# A nanobody against a Dyella polyketide cyclase

The starting design is a 113-residue nanobody that sits against loops, strands and a helix of a polyketide cyclase from Dyella. The reported structures and binding effects are plausible, but all are computed and none is measured.

Target sequence: MLSVSEAAELNVPADVVWKTLGDFGAADRYLDVVERCELRHHGSSVERLLHLRGGGLVHERLVQDCPHDRALRYTIVDSPLPVADYVSTLRVDALDGERCRVSWSATFDPDGAAEEQARDAVAAIYRMGFDGLRRLHAT

Starting nanobody, numbered sequentially along its chain: DVQLQASGGGSVQAGGSLRLSCVASQNIDPFAIVGWYRQVPGSQRERVALIFLKMLFYAGSVEGRFTISRDNAKNSIYLQMNNLKPEDSAVYYCRAELRGVYWGQGTQVTVSS

Computed backbone of the complex, before any changes:
Amino acid sequence: MLSVSEAAELNVPADVVWKTLGDFGAADRYLDVVERCELRHHGSSVERLLHLRGGGLVHERLVQDCPHDRALRYTIVDSPLPVADYVSTLRVDALDGERCRVSWSATFDPDGAAEEQARDAVAAIYRMGFDGLRRLHAT
Amino acid sequence: DVQLQASGGGSVQAGGSLRLSCVASQNIDPFAIVGWYRQVPGSQRERVALIFLKMLFYAGSVEGRFTISRDNAKNSIYLQMNNLKPEDSAVYYCRAELRGVYWGQGTQVTVSS
Repeated sequence: MLSVSEAAELNVPADVVWKTLGDFGAADRYLDVVERCELRHHGSSVERLLHLRGGGLVHERLVQDCPHDRALRYTIVDSPLPVADYVSTLRVDALDGERCRVSWSATFDPDGAAEEQARDAVAAIYRMGFDGLRRLHAT
Repeated sequence: DVQLQASGGGSVQAGGSLRLSCVASQNIDPFAIVGWYRQVPGSQRERVALIFLKMLFYAGSVEGRFTISRDNAKNSIYLQMNNLKPEDSAVYYCRAELRGVYWGQGTQVTVSS
């Protein structure tokens, strides 16, 4: 079992960032490679389809939503990412009234990739998300 | 309605090289997810190389010996296979995600010791 943990500090209040990250259907707003995010509901189950630039598709499921803690957990239903048993946690913590820390972590196994390649891919996606959040909330 | 045509298979001695090609009937977007898979009789098809979000991934058994690449001007995806081993013998398939999953026809690679 591999793990990745990435964090970034943003000059944006935590609640402002959480309005975006806590919306499971808004991934296209901060992941540049996602051209459209489609939210799906099946009873109490919440899933999303990430339509990638170039025509790829990623399917994910929300497994825990903790808005009071500004945290959520999700898993992969189907993805070309070379990982298996992927569970991810997003968390936003206030540093003060004007700044926050975004933490994005996961556990998984490699699937059709070396361990370092799988870790690097997940970390790169998380850093892309942090860059997108900075751009989205720039003034 | 994309067609993928794979070629370049053949027979080679261990330690040799082959280059597989896969030509698409439509333009392949630079961000398209493309890969090479292989299958031996009686086994499931396994992924050996992948381009995902412009990142390159390889199965551990081929890392350092195989290189996936693409030529957007020629609508082509390649697999350069060096230092081939008998266990690399398989039917090789290319795959692309282009708002749907498309597979090429297999091309046989046979490596003799």

The binder's CDR1 and CDR3 flank the target's glycine-rich turn, G54–G56. CDR2 supplies a row of nonpolar side chains, with F52 on target L52, P80 and L81, and F57 on target P82, A113, Q117 and A121. Framework residue R47 hydrogen-bonds to the backbone of target D111.

Each variant is built on, and compared with, the template: the best design so far. Substitutions always refer to the binder.

## The helix face and the CDR3 edge

L53H + R99S is predicted to diminish binding. In CDR2, leucine 53 rests on target V33 and I125, whereas the more polar histidine keeps only V33. In CDR3, serine gives up the arginine's salt bridge to target E35 and its backbone hydrogen bond with target G55. Either loss could matter, and new contacts by binder M55 and E63 evidently do not compensate.

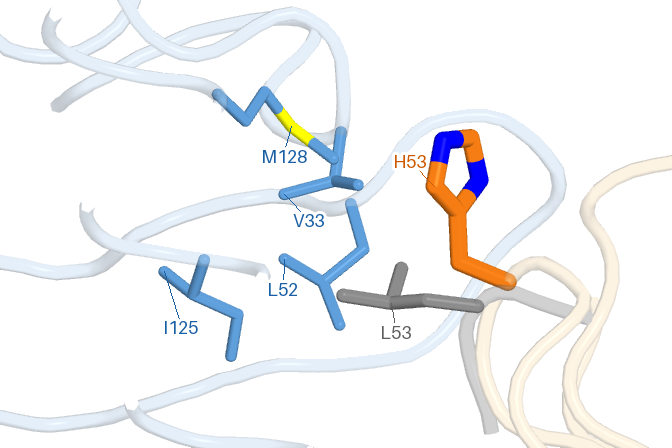
L53H near target V33, L52, I125 and M128, with the old side chain gray, the new one orange and target residues blue. Only one of the repeated predictions is pictured each time, with dashes for its possible hydrogen bonds; the text follows the consensus of the predictions, so the two can differ.

The calculation disfavors Y58L. This CDR2 tyrosine only grazes target G112–A114 and Q117, while leucine shows a backbone hydrogen bond to Q117. The contacts do not explain the decline.

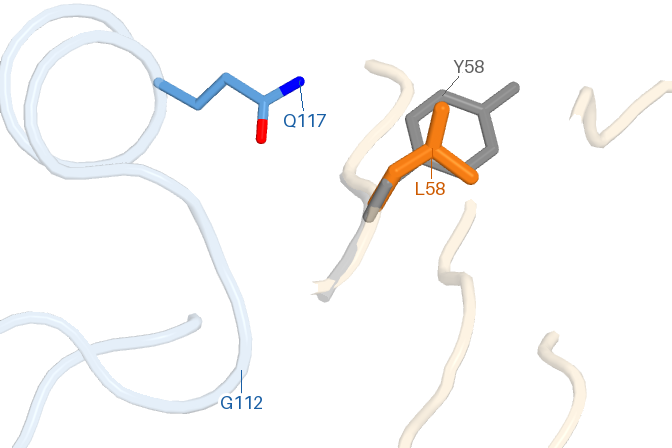
Y58L beside target G112 and Q117.

## CDR1 and CDR2 around target V33 and R53

F31Y + E97D is favored by the calculation and becomes the template. In CDR1, tyrosine keeps the phenylalanine's contact with target R53 and adds target V33. In CDR3, the shorter aspartate loses packing on target G56 and a hydrogen bond to the backbone of target L57. Binder R47 also gains contact with target P82. The added packing may outweigh the losses, but neither substitution can be credited alone.

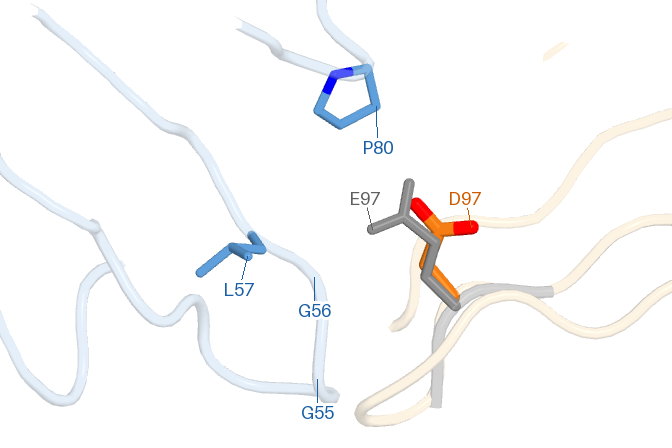
E97D with target G55, G56, L57 and P80.

A32N + L53E is predicted to diminish binding sharply. Asparagine replaces alanine's packing on target G54 with a hydrogen bond to its backbone, and glutamate stays on target V33 while forming a salt bridge with target R53. However, binder D29 loses target G54 and binder F52 loses target P80. Polar groups must shed water to enter an interface, and these new bonds may not repay that cost and the lost packing.

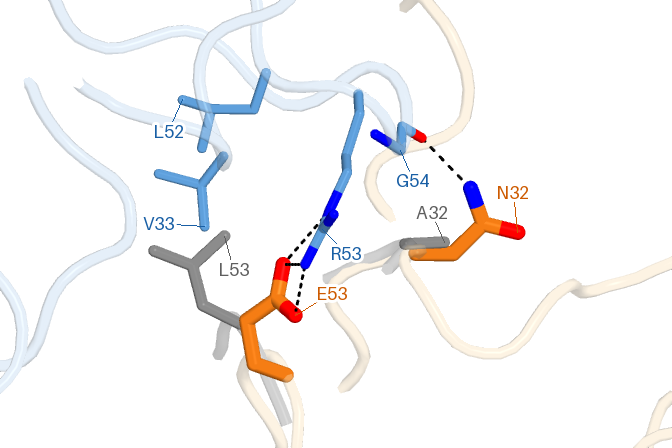
L53E + A32N among target V33, L52, R53 and G54.

M55I + Y58M, both in CDR2, is disfavored by the calculation. Position 55 still touches target A121, and position 58 keeps the backbone hydrogen bond to target Q117 that tyrosine makes in this template. Binder L53 gains target L52 while binder R47 loses target P82, an exchange that offers no clear explanation.

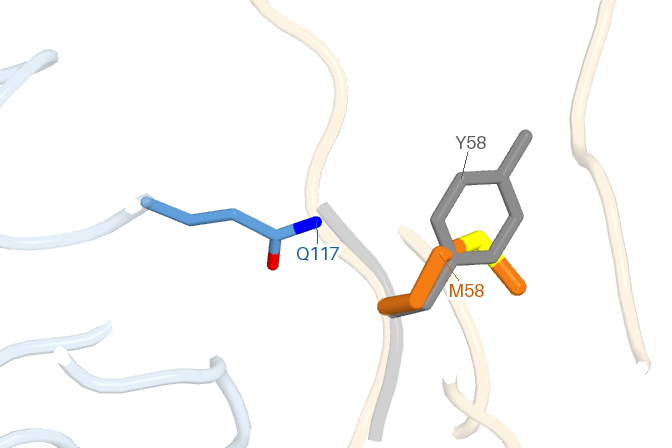
Y58M next to target Q117.

With D29N + Y31G, predicted binding is greatly diminished. The template's D29 lies against target G54 and its Y31 against target V33 and R53, but the variant cannot be placed reliably. Removing a ring and a charge together could cost both packing and CDR1's shape.

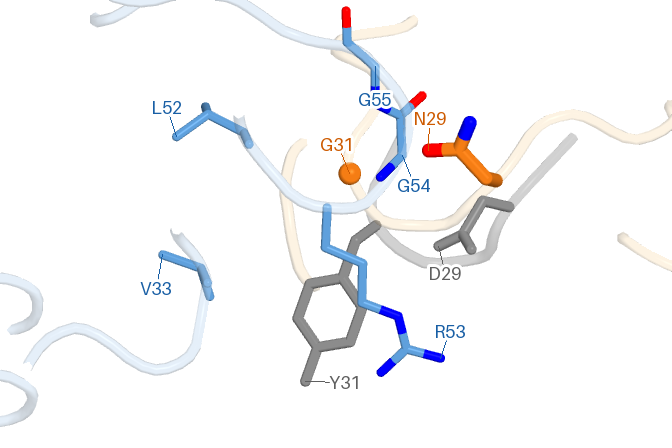
D29N + Y31G laid onto the template's pose, with target V33 and L52–G55.

Y31I is strongly disfavored by the calculation. Isoleucine still touches target R53 but misses target V33, and binder F52 loses target P80, although binder R47 gains a hydrogen bond to that proline's backbone. This single change suggests that being nonpolar is not enough at position 31. A flat ring probably covers the surface better than a short, branched chain.

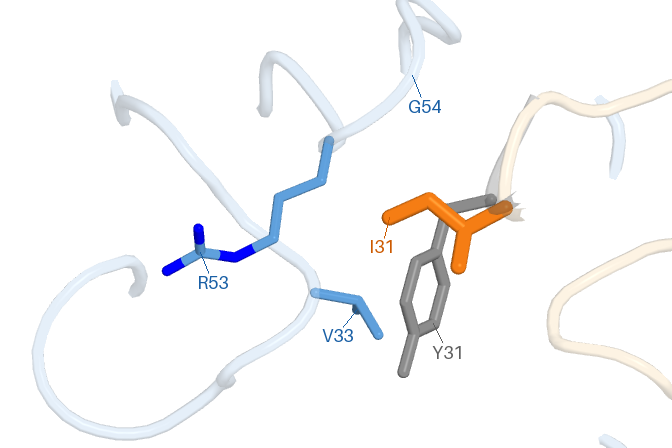
Y31I with target V33, R53 and G54.

## CDR3 and the flanking loops

A59S + R99V is predicted to diminish binding. CDR2 position 59 just brushes target G112 as either residue. Valine at 99 loses both the salt bridge to target E35 and the backbone hydrogen bond with target G55, making it the likelier cause.

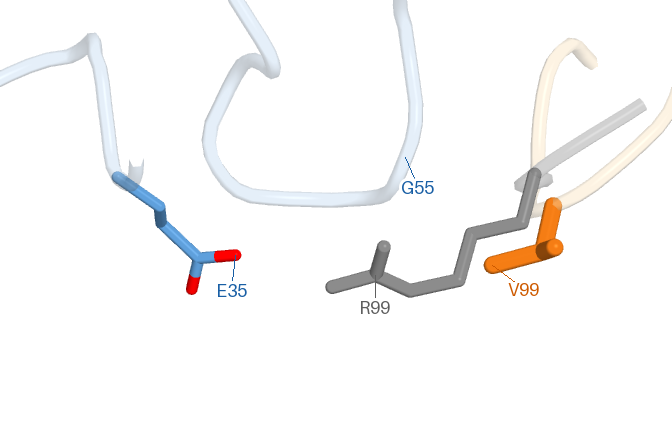
R99V near target E35 and G55.

The calculation heavily disfavors L98F + G100Q. Both CDR3 residues originally make only glancing contact with the target's glycine turn, and the variant has no dependable pose. Added bulk may crowd the turn, or the loop may need the backbone freedom of glycine.

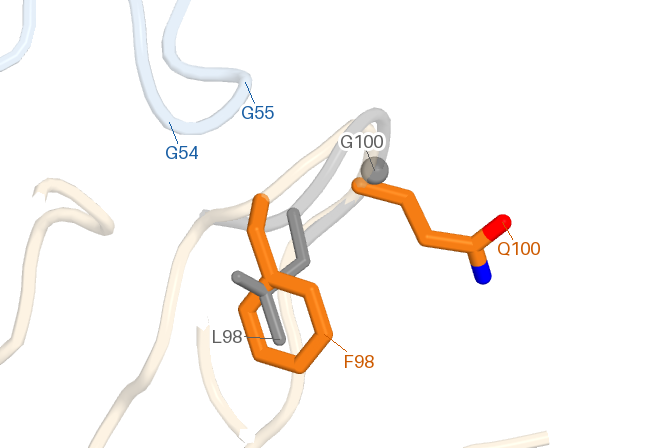
L98F + G100Q beside target G54 and G55.

For F57E + Y58S, the prediction is greatly diminished binding. The nanobody adopts a different pose: glutamate lies against target R53 and G54, and serine loses the hydrogen bond to target Q117 without finding a stable partner. The F57 ring had bridged target P82, A113, Q117 and A121. That largely nonpolar patch is a poor home for a charge, so an anchor has probably been lost.

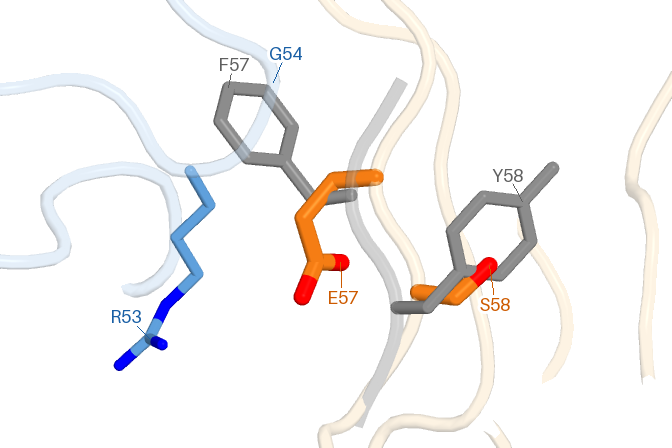
F57E + Y58S with target R53 and G54, the old binder laid onto the new pose.

D29S + Y31F is also strongly disfavored by the calculation. No reliable pose emerges to show what becomes of the contacts with target G54, V33 and R53. Phenylalanine occupied position 31 in the starting design, so suspicion falls on losing D29, although the tyrosine hydroxyl may matter too.

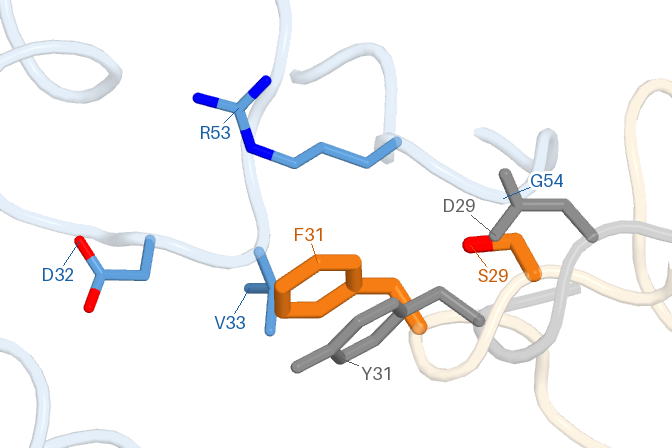
Y31F + D29S near target D32, V33, R53 and G54.

## The glycine turn and its surroundings

A32S + R99F is predicted to boost binding and is carried forward as the template. Serine hydrogen-bonds to the backbone of target G54, where alanine only packed. Phenylalanine gives up the salt bridge to target E35, but lies on target G54 and G55 and keeps the backbone hydrogen bond with G55.

Glycines leave their backbone exposed, which suits both a small hydrogen-bond donor and a flat ring. The salt bridge thus appears dispensable, and the backbone bond, lost with serine and valine at 99, may matter more. The two substitutions' shares of the gain remain unknown.

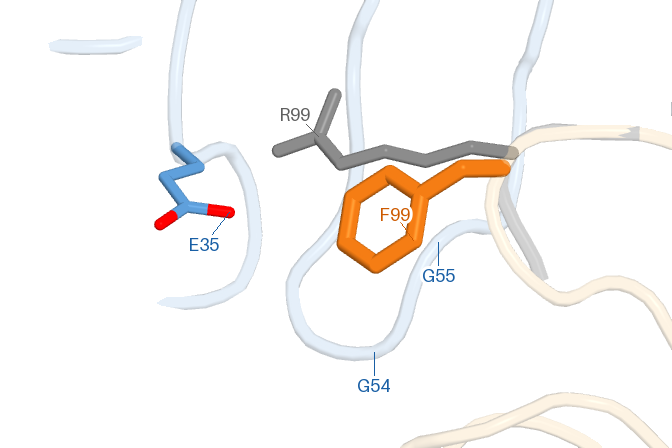
R99F with target E35, G54 and G55.

Y31W + S32Y is predicted to diminish binding severely. In this template Y31 rests on target R53 and S32 bonds to target G54, but the variant yields no trustworthy pose. Two enlarged neighbors may overfill the space beside the turn.

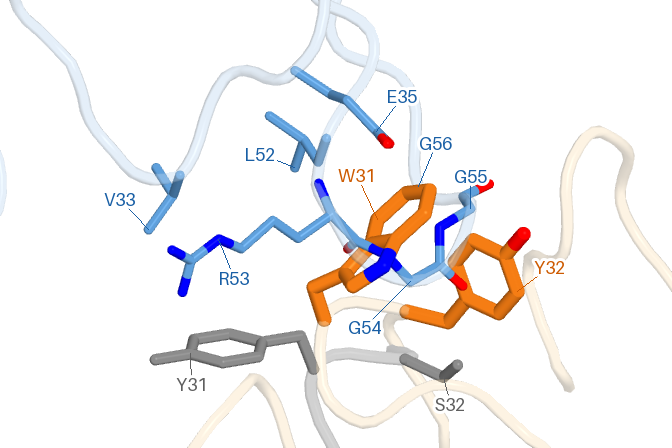
Y31W + S32Y laid onto the template's pose, with target V33, E35 and L52–G56.

S32Y + D97N is likewise heavily disfavored by the calculation. Tyrosine replaces the serine that bonds to target G54, asparagine replaces an aspartate that only skims the turn and target P80, and again the pose is uncertain. The shared S32Y points to limited room at position 32, though it is never tested alone.

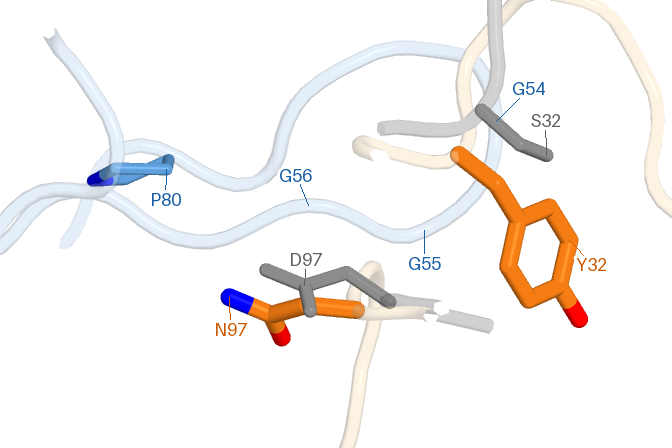
D97N + S32Y laid onto the template's pose, with target G54–G56 and P80.

The calculation favors I33T, which becomes the template. Threonine keeps this CDR1 position's contact with target P80, and binder S32 now packs on target G54 as well as bonding to it. The smaller, still branched side chain may let the loop settle closer to the turn.

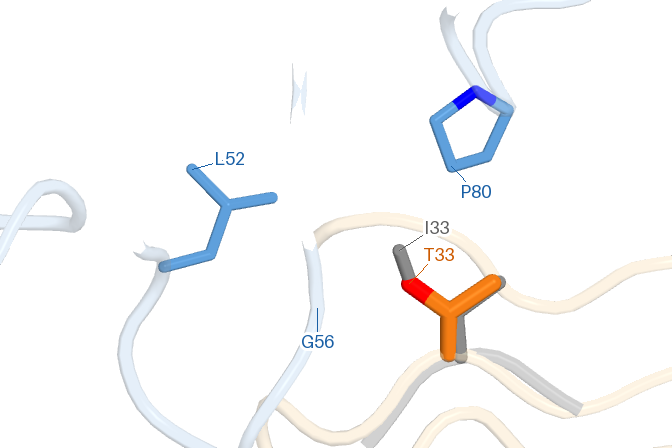
I33T with target L52, G56 and P80.

A59S leaves predicted binding essentially unchanged, and the template keeps alanine. Either residue makes only marginal contact with target G112. This supports the inference that R99V caused the decline when the two were paired.

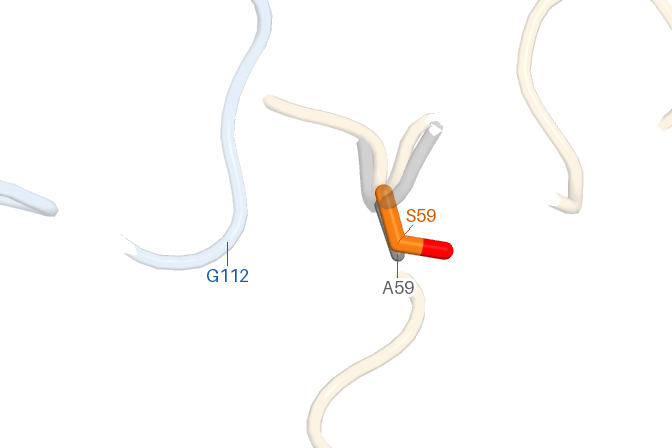
A59S beside target G112.

## What this target wants

The best design carries F31Y + A32S + I33T + E97D + R99F. It is strongly favored over the start by the calculation, and its interface is modelled with confidence.

Final nanobody: DVQLQASGGGSVQAGGSLRLSCVASQNIDPYSTVGWYRQVPGSQRERVALIFLKMLFYAGSVEGRFTISRDNAKNSIYLQMNNLKPEDSAVYYCRADLFGVYWGQGTQVTVSS

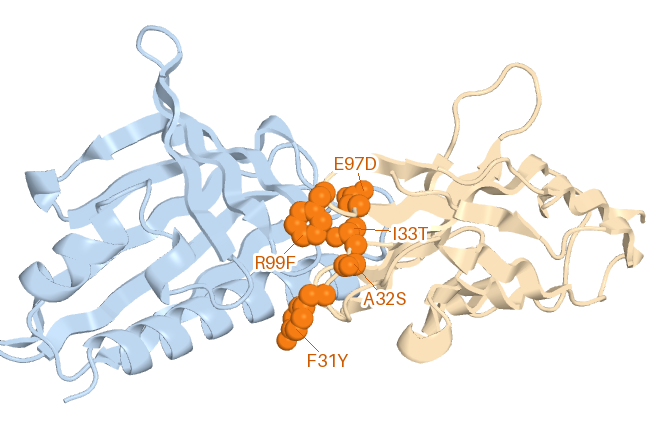
The final complex, with the target pale blue, the binder pale orange and side chains that differ from the start as orange spheres.

Around the target's glycine turn, the predictions favor close packing and hydrogen bonds to the backbone. That means a ring at binder position 31 against target V33 and R53, a small donor at 32 for target G54, and threonine at 33 against target P80. At 99, they favor a residue that preserves the backbone bond with target G55, as phenylalanine does. Binder D29 is best retained, since both variants replacing it lose a reliable pose, though each also changes Y31.

Along the target's nonpolar surface, the predictions favor keeping binder F52, L53, M55 and F57, with Y58 beside them and R47 reaching target P82 and D111. Of these, only Y58 is tested alone, and F52 and R47 are never substituted.

The variants argue against charges at binder positions 53 and 57, loss of the ring at 31 or 58, and extra bulk at 32 or at 98 and 100 together. An added salt bridge or hydrogen bond is no guarantee of better predicted binding, particularly when nearby packing is lost.